The site on this gammaproteobacterial cation transporter poses a mixed chemical problem. A largely helical surface and its neighbouring loops scatter several aspartates and an arginine among small hydrophobic side chains, so a binder has to cover the greasy parts while accommodating charges of both signs. Every structure and binding outcome below is computed, not measured.

The target sequence: MNEINLEQVRAAMFTDPGVKAVDDLRLVPAKEHGRAIAATITVAAPSVDLDLVHAVTARVLADQFGIDQVMLCFNDPGPVPPPPTAAPLKKL

The starting binder, a nanobody: QVQLAESGGGLVQPGGSLRLSCSASGGTFRLGLMGWYRQAPGKQRELVASIILGPDSRTNYADSVKGRFTISRDNVEKRVYLEMNNLKPEDTAVYYCNAVGPYPDYWGQGTQVTVSS

Co-folded model of the target and the binder:
Amino acid sequence: MNEINLEQVRAAMFTDPGVKAVDDLRLVPAKEHGRAIAATITVAAPSVDLDLVHAVTARVLADQFGIDQVMLCFNDPGPVPPPPTAAPLKKL
Amino acid sequence: QVQLAESGGGLVQPGGSLRLSCSASGGTFRLGLMGWYRQAPGKQRELVASIILGPDSRTNYADSVKGRFTISRDNVEKRVYLEMNNLKPEDTAVYYCNAVGPYPDYWGQGTQVTVSS
Repeated sequence: MNEINLEQVRAAMFTDPGVKAVDDLRLVPAKEHGRAIAATITVAAPSVDLDLVHAVTARVLADQFGIDQVMLCFNDPGPVPPPPTAAPLKKL
Repeated sequence: QVQLAESGGGLVQPGGSLRLSCSASGGTFRLGLMGWYRQAPGKQRELVASIILGPDSRTNYADSVKGRFTISRDNVEKRVYLEMNNLKPEDTAVYYCNAVGPYPDYWGQGTQVTVSS
């Protein structure tokens, strides 16, 4: 298994067309007996559904690499710092 | 919620072909990925094929089915097909449709494929 090739993981994260860029991709300690990664995602458009990107990415990485936990931060197109995972980027 | 309807399973001789179909209906249709998994008696469920529902329609296949199976999608709706050619006894399993949306995965009830003389 047991080494995960992060360049292959990065390439697989572009399977979802809503992903424009992947930064800070790294293995992180899992709380359970699994494998976890963390990364920062720049989305292709403000209309991209962040929860859907997370769900698709998690499935792809589980199927291809056996990764159990995927922790994503999402970049906003503006200068605002990245929001927590799963937070909407749009404000009123 | 989302409901998955599978069809196309059955009994077929080795070397034969089947086409499975799966459609997603009800509730939310914001699905990003659909695919087929299979489970043979005494084995764990495994990925067979998956397809991105976005504009690119990228596919992924298990090594054991490459060149024999083809996943495809309806270009309008949340519907996928699995064309299974040159079927072998080892392909005997219950085939499950899977759909990925913003919530936990959705699974069909399964359709039996049996490859036997």

Numbering runs sequentially along each chain, not by an antibody scheme. At the start, the binder's Arg30 pairs with target Asp49 and its Asp105 with target Arg59. CDR2 lies against target Thr15 and Pro17, CDR3 rests on the helix, and framework Tyr37 and Leu47 meet target Asp63. Each variant is built on the working design, the best so far, and compared with it.

G101L replaces a CDR3 glycine that only grazes target Leu52 and Ala55. In its presence, predicted binding is diminished. No reliable pose emerges, perhaps because leucine is too large this close to the helix.

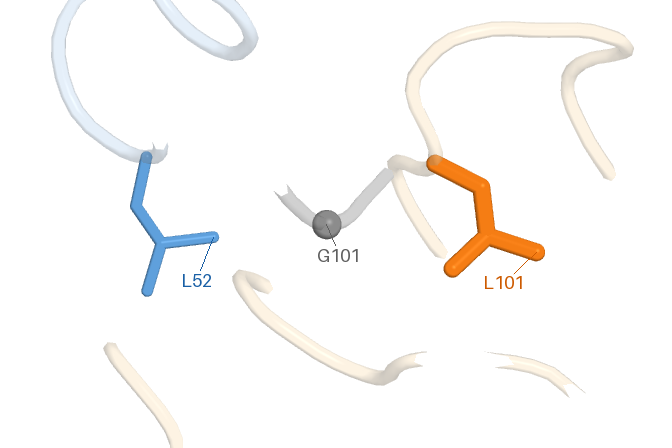
G101L near target Leu52, with the old side chain in gray, the new one in orange and target residues in blue. Dashes in these pictures mark polar contacts in a single prediction; the text goes by what most predictions agree on, which may be fewer bonds.

G54R changes a CDR2 glycine that just brushes target Pro17. According to the structural model, it increases binding. Arg54 forms a salt bridge with target Asp16 and lies against Pro17 and Leu52, so its charged tip and long aliphatic stem both seem to find suitable partners. It joins the working design.

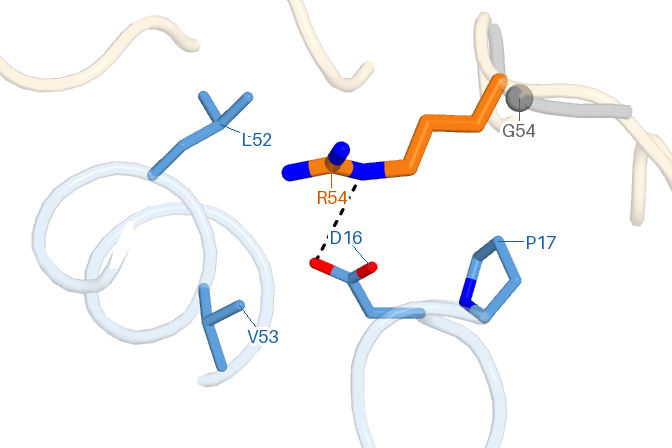
G54R with target Asp16, Pro17, Leu52 and Val53.

R30W+N98Y+P102F puts aromatics in place of the arginine paired with target Asp49, an asparagine at the edge of target Arg59, and a proline resting on target Asp51 and Leu52. The predicted binding outlook is strongly negative. The complex has no dependable pose; either the missing charge or the added bulk could be responsible.

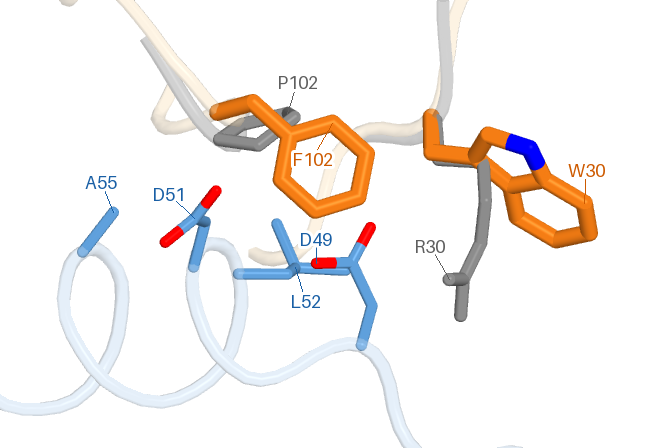
R30W and P102F laid onto the earlier pose, near target Asp49, Asp51, Leu52 and Ala55.

P55Q swaps a CDR2 proline that scarcely reaches target Pro17. The prediction is essentially no change from the working design. Gln55 settles against Pro17 while the binder's Tyr37 loses its packing with target Arg59, possibly an even trade. Pro55 stays.

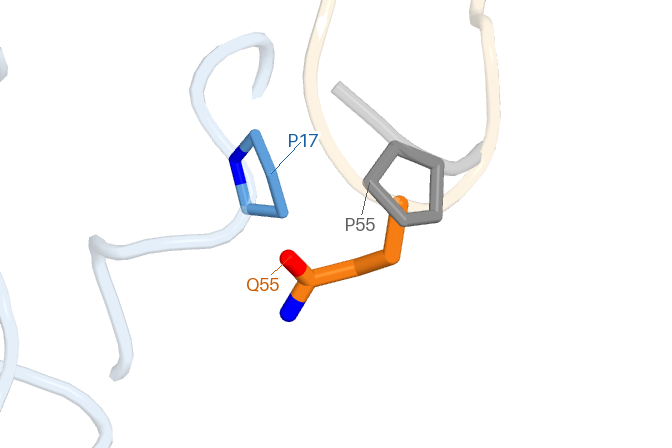
P55Q beside target Pro17.

P102R puts a positive charge where the CDR3 proline sits on target Asp51 and Leu52. Modelled in complex, this variant seems no different as a binder. Arg102 bridges to target Asp49 and Asp51, but the binder's Arg30 loses Asp49 and Tyr37 loses Arg59. The two binder arginines may simply compete for one acidic patch, and Pro102 is kept.

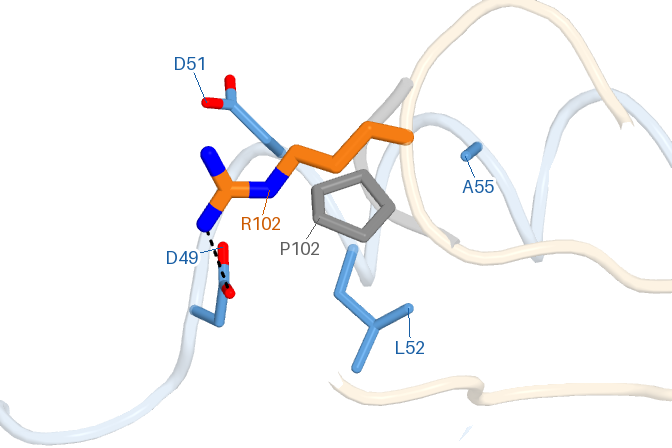
P102R with target Asp49, Asp51, Leu52 and Ala55.

G32R+L33D charges two CDR1 positions: a glycine skimming target Leu52 and Val56, and a leucine lying on Val56 and Arg59. This is predicted to be a far poorer binder, with no convincing pose. Aspartate might look like a partner for Arg59, but both charges would probably be pressed against hydrophobic surface.

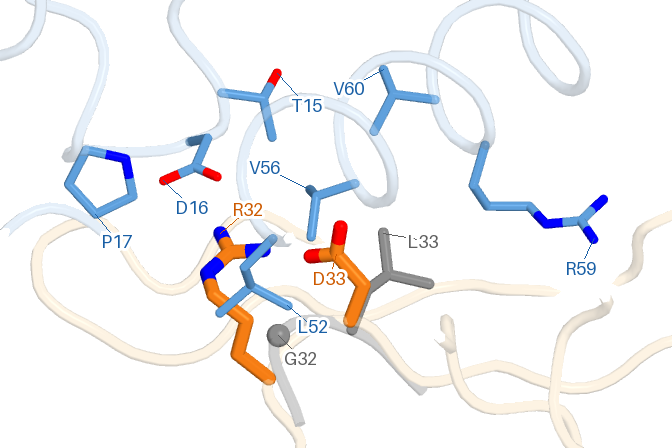
G32R and L33D laid onto the earlier pose, with target residues including Leu52, Val56 and Arg59.

R54I+P102D replaces the arginine paired with target Asp16 and the proline on target Asp51 and Leu52. With both present, predicted binding is sharply diminished. The model finds no firm placement. One salt bridge is necessarily gone, and Asp102 would face an acidic patch, though the two effects cannot be separated.

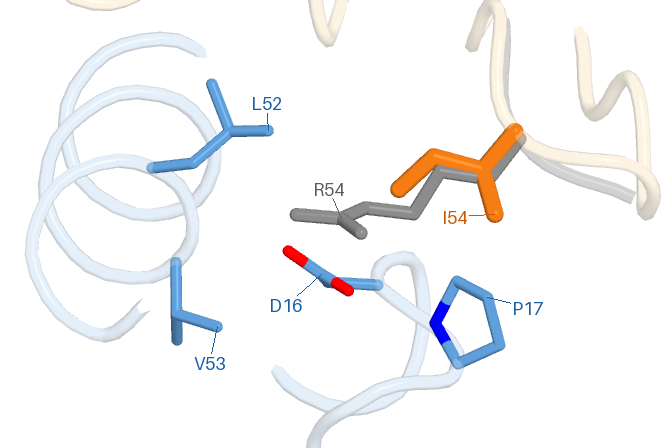
The R54I replacement near target Asp16, Pro17, Leu52 and Val53.

R54Y alone exchanges that same arginine, which also touches target Pro17 and Leu52, for an aromatic. According to the model, it greatly decreases binding and leaves the pose uncertain. Glycine allowed a pose without any salt bridge here, so the stiff ring probably fits badly as well as lacking charge.

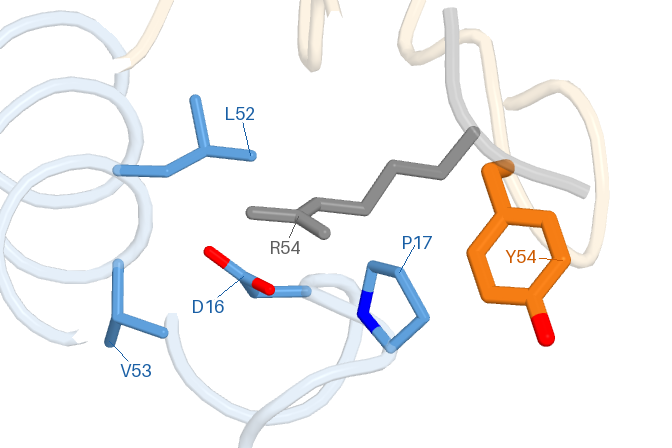
R54Y with target Asp16, Pro17, Leu52 and Val53.

G32V adds a branched side chain where glycine lightly meets target Leu52 and Val56. The computed outlook for binding is strongly negative, and no trustworthy pose is found. Since even a modest hydrophobe does this, position 32 probably has no spare room or needs a backbone shape that favors glycine.

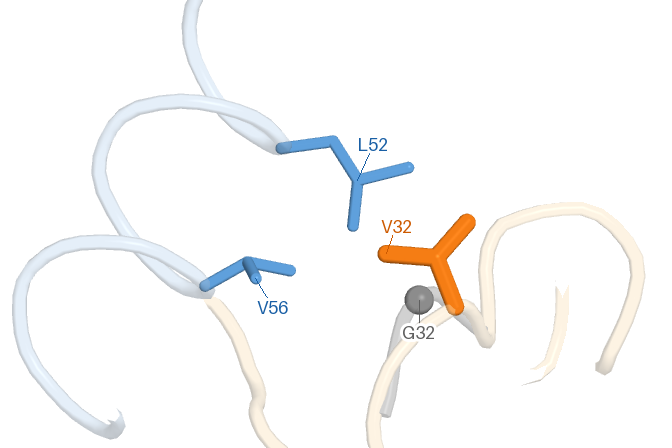
G32V laid onto the earlier pose, next to target Leu52 and Val56.

R30S+R54Y removes the arginines paired with target Asp49 and Asp16. The prediction is a large regression from the working design, again without a settled pose. R54Y does that alone, so this says little about Ser30.

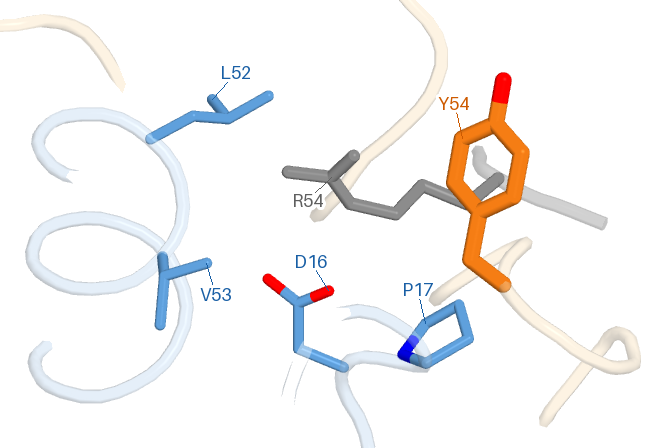
R54Y from this variant laid onto the earlier pose, near target Asp16, Pro17, Leu52 and Val53.

R54V+G101W replaces the partner of target Asp16 and the glycine close to target Leu52 and Ala55. Modelled with the target, it seems a much weaker binder. No credible complex appears, consistent with the earlier costs of losing Arg54 and of adding bulk at 101.

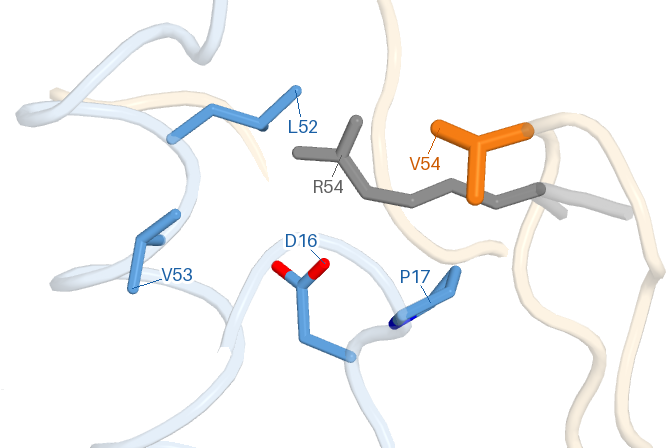
R54V with target Asp16, Pro17, Leu52 and Val53.

I52L+G101P changes the CDR2 isoleucine resting on target Thr15 and the same glycine by target Leu52 and Ala55. This is predicted to be a better binder than the working design. Both new residues keep the old contacts, while the binder's Trp107 gains target Arg59 and Tyr37 loses it. The contacts give no clear explanation, though compact proline may steady CDR3 where leucine would crowd it. Both replacements are carried forward, with the credit unassigned.

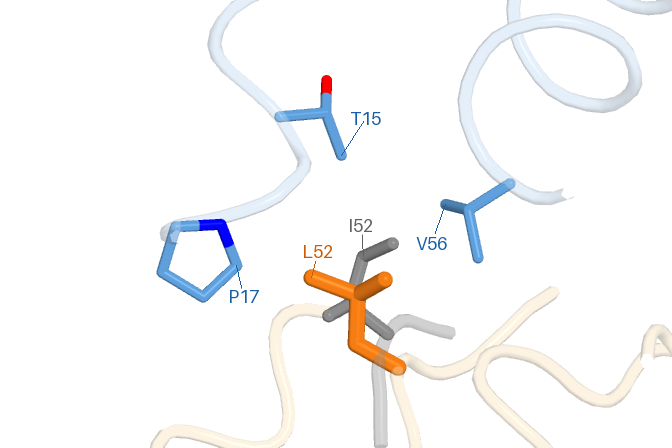
I52L with target Thr15, Pro17 and Val56.

V100F enlarges a CDR3 valine nestled among target Ala55, Val56 and Arg59. In its presence, modelled binding is diminished. Phe100 keeps Ala55 and Arg59 but not Val56, which the binder's Leu33 and Leu52 now touch. Tyr37 regains a hydrogen bond to Arg59, but Pro102 leaves target Asp51 and Trp107 leaves Arg59. The ring seems to shift CDR3 on the helix.

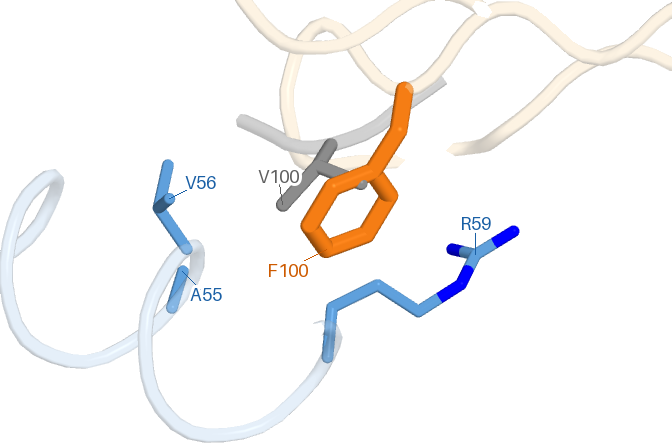
V100F against target Ala55, Val56 and Arg59.

V100I+Y103F alters that valine and a CDR3 tyrosine lying on target His54 and Ala55. According to the model, binding decreases steeply, and no pose is secure. One added carbon and one missing hydroxyl are small changes, which suggests a closely fitted loop without showing which matters.

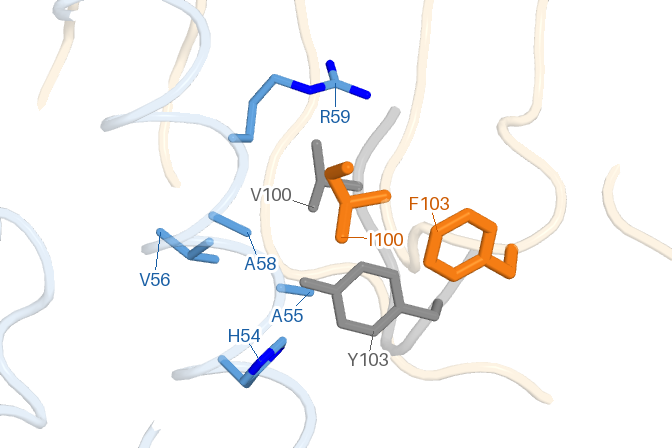
V100I and Y103F with target His54, Ala55, Val56, Ala58 and Arg59.

L33P+P101L replaces the leucine on target Arg59 and the proline just reaching target Leu52 and Ala55. The predicted outlook is strongly negative, with the pose unresolved. Leucine at 101 has already fared badly, and proline at 33 may also distort the backbone.

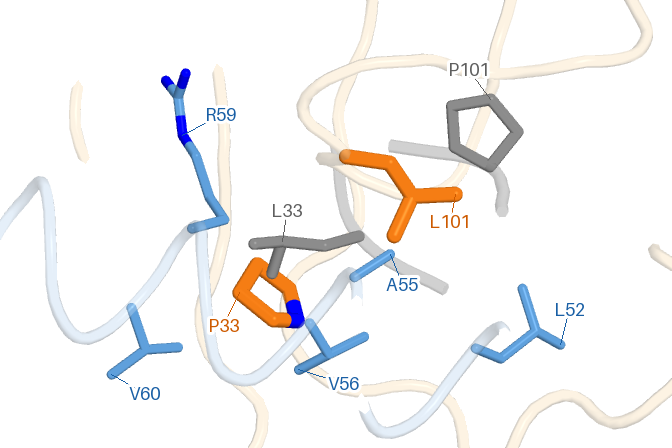
L33P and P101L with target Leu52, Ala55, Val56, Arg59 and Val60.

L31F+N98R changes two marginal contacts, a CDR1 leucine near target Leu52 and the asparagine near target Arg59. The computed result is a large regression. Phe31 remains peripheral, while Arg98 sits against Arg59, positive beside positive. The binder's Leu33 shifts from Arg59 to Val56, and Trp107 loses Arg59 too. Repulsion is the likeliest cause, though it is not isolated.

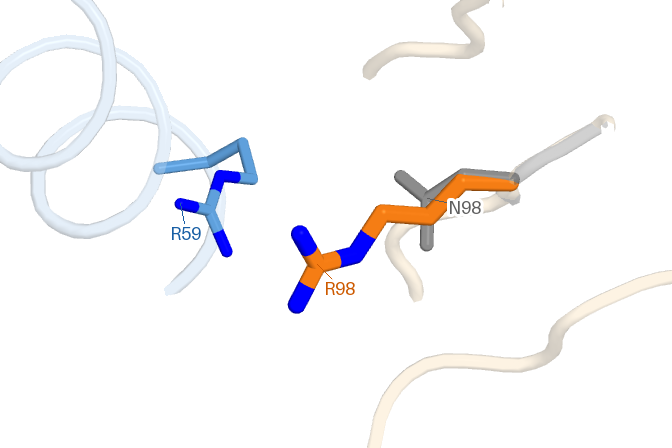
N98R beside target Arg59, with the old binder laid onto the new pose.

L33I+L52Y replaces the binder's leucines on target Arg59 and Thr15, respectively. In the modelled complex, this variant seems a much weaker binder. It has no reliable pose, and tyrosine, the larger change, may not fit against Thr15.

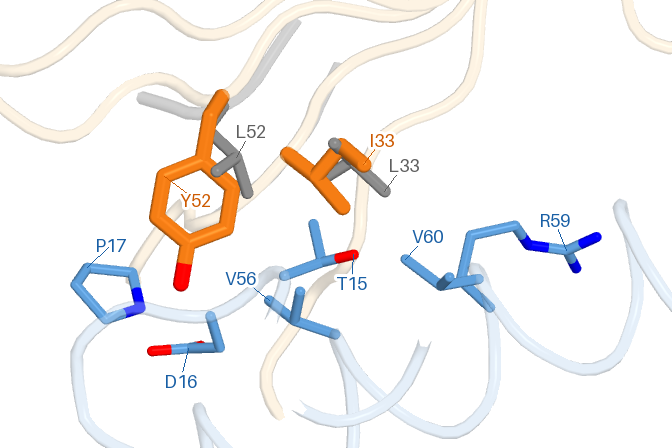
L33I and L52Y laid onto the earlier pose, with target residues including Thr15, Val56 and Arg59.

L33I+P55T+P104S changes the leucine on target Arg59 and two prolines, in CDR2 and CDR3, that make no lasting target contact. It is predicted to be a better binder than the working design. Ile33 covers both Val56 and Arg59, Thr55 grazes target Pro17, and Ser104 stays clear. The binder's Arg30 now lies on target Leu52, and Tyr103 packs against and hydrogen-bonds to target Asp51, although Trp107 lets go of Arg59. Better packing or looser loops could be the reason, and all three replacements are kept. With Ile33 tolerated, Tyr52 looks the likelier problem in the previous variant.

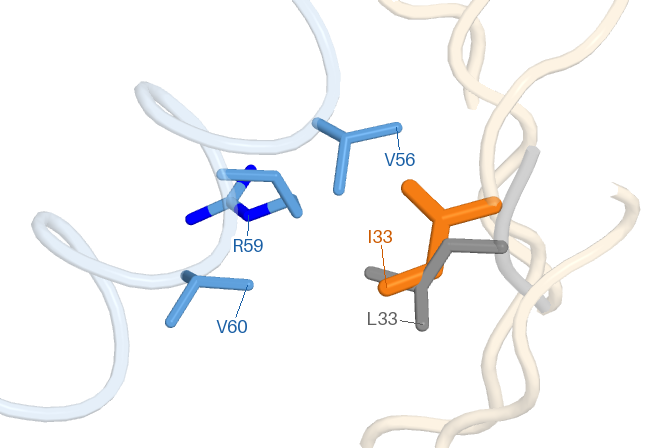
L33I with target Val56, Arg59 and Val60.

R30K+L52I swaps the arginine on target Asp49 and Leu52 for lysine, and returns the binder's leucine on target Thr15 to isoleucine. With these present, predicted binding is greatly diminished. The salt bridge and both packing contacts survive, so the contacts do not explain the drop.

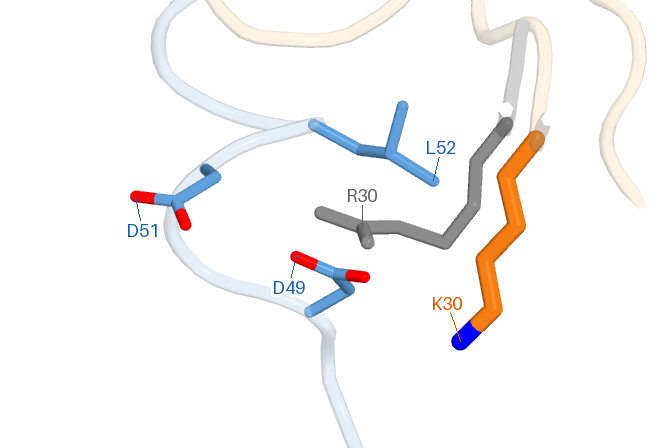
R30K with target Asp49, Asp51 and Leu52.

The best design overall is therefore L33I+I52L+G54R+P55T+G101P+P104S. It is predicted to bind far better than the start, with moderate confidence in the interface.

Its sequence: QVQLAESGGGLVQPGGSLRLSCSASGGTFRLGIMGWYRQAPGKQRELVASILLRTDSRTNYADSVKGRFTISRDNVEKRVYLEMNNLKPEDTAVYYCNAVPPYSDYWGQGTQVTVSS

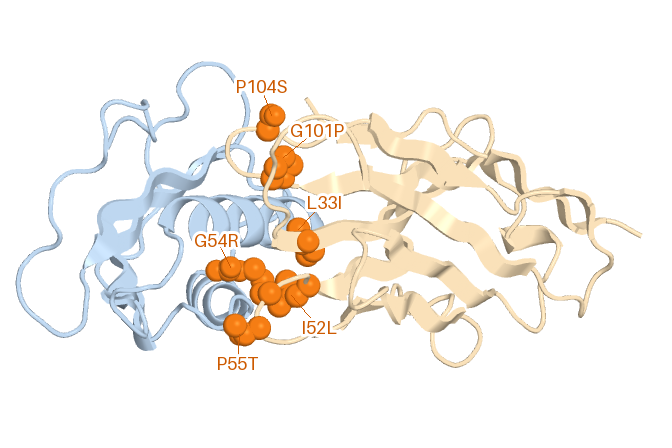
The whole final complex, with the target in pale blue, the binder in pale orange and side chains that differ from the start as orange spheres.

For this target, the predictions favor binder arginines at 54 and 30, facing target Asp16 and Asp49. Arg54 has the firmest support, having been tested alone. Target Arg59 is best met by the binder's Asp105 and Tyr37, with Tyr37 and Leu47 also covering target Asp63. Between the charges, the models prefer modest aliphatic side chains on the binder: Ile33 and Val100 on the helix, Leu52 beside Arg58 on target Thr15, and compact prolines at 101 and 102. Tyr103 supplies a hydrogen bond to target Asp51.

The predictions argue against anything larger than glycine at binder position 32, bulky residues at 100 and 101, and aromatic or branched replacements for Arg54. Less certainly, since these come from combined replacements, they disfavor a ring at binder position 52, a positive charge beside target Arg59 and a negative one beside target Asp51.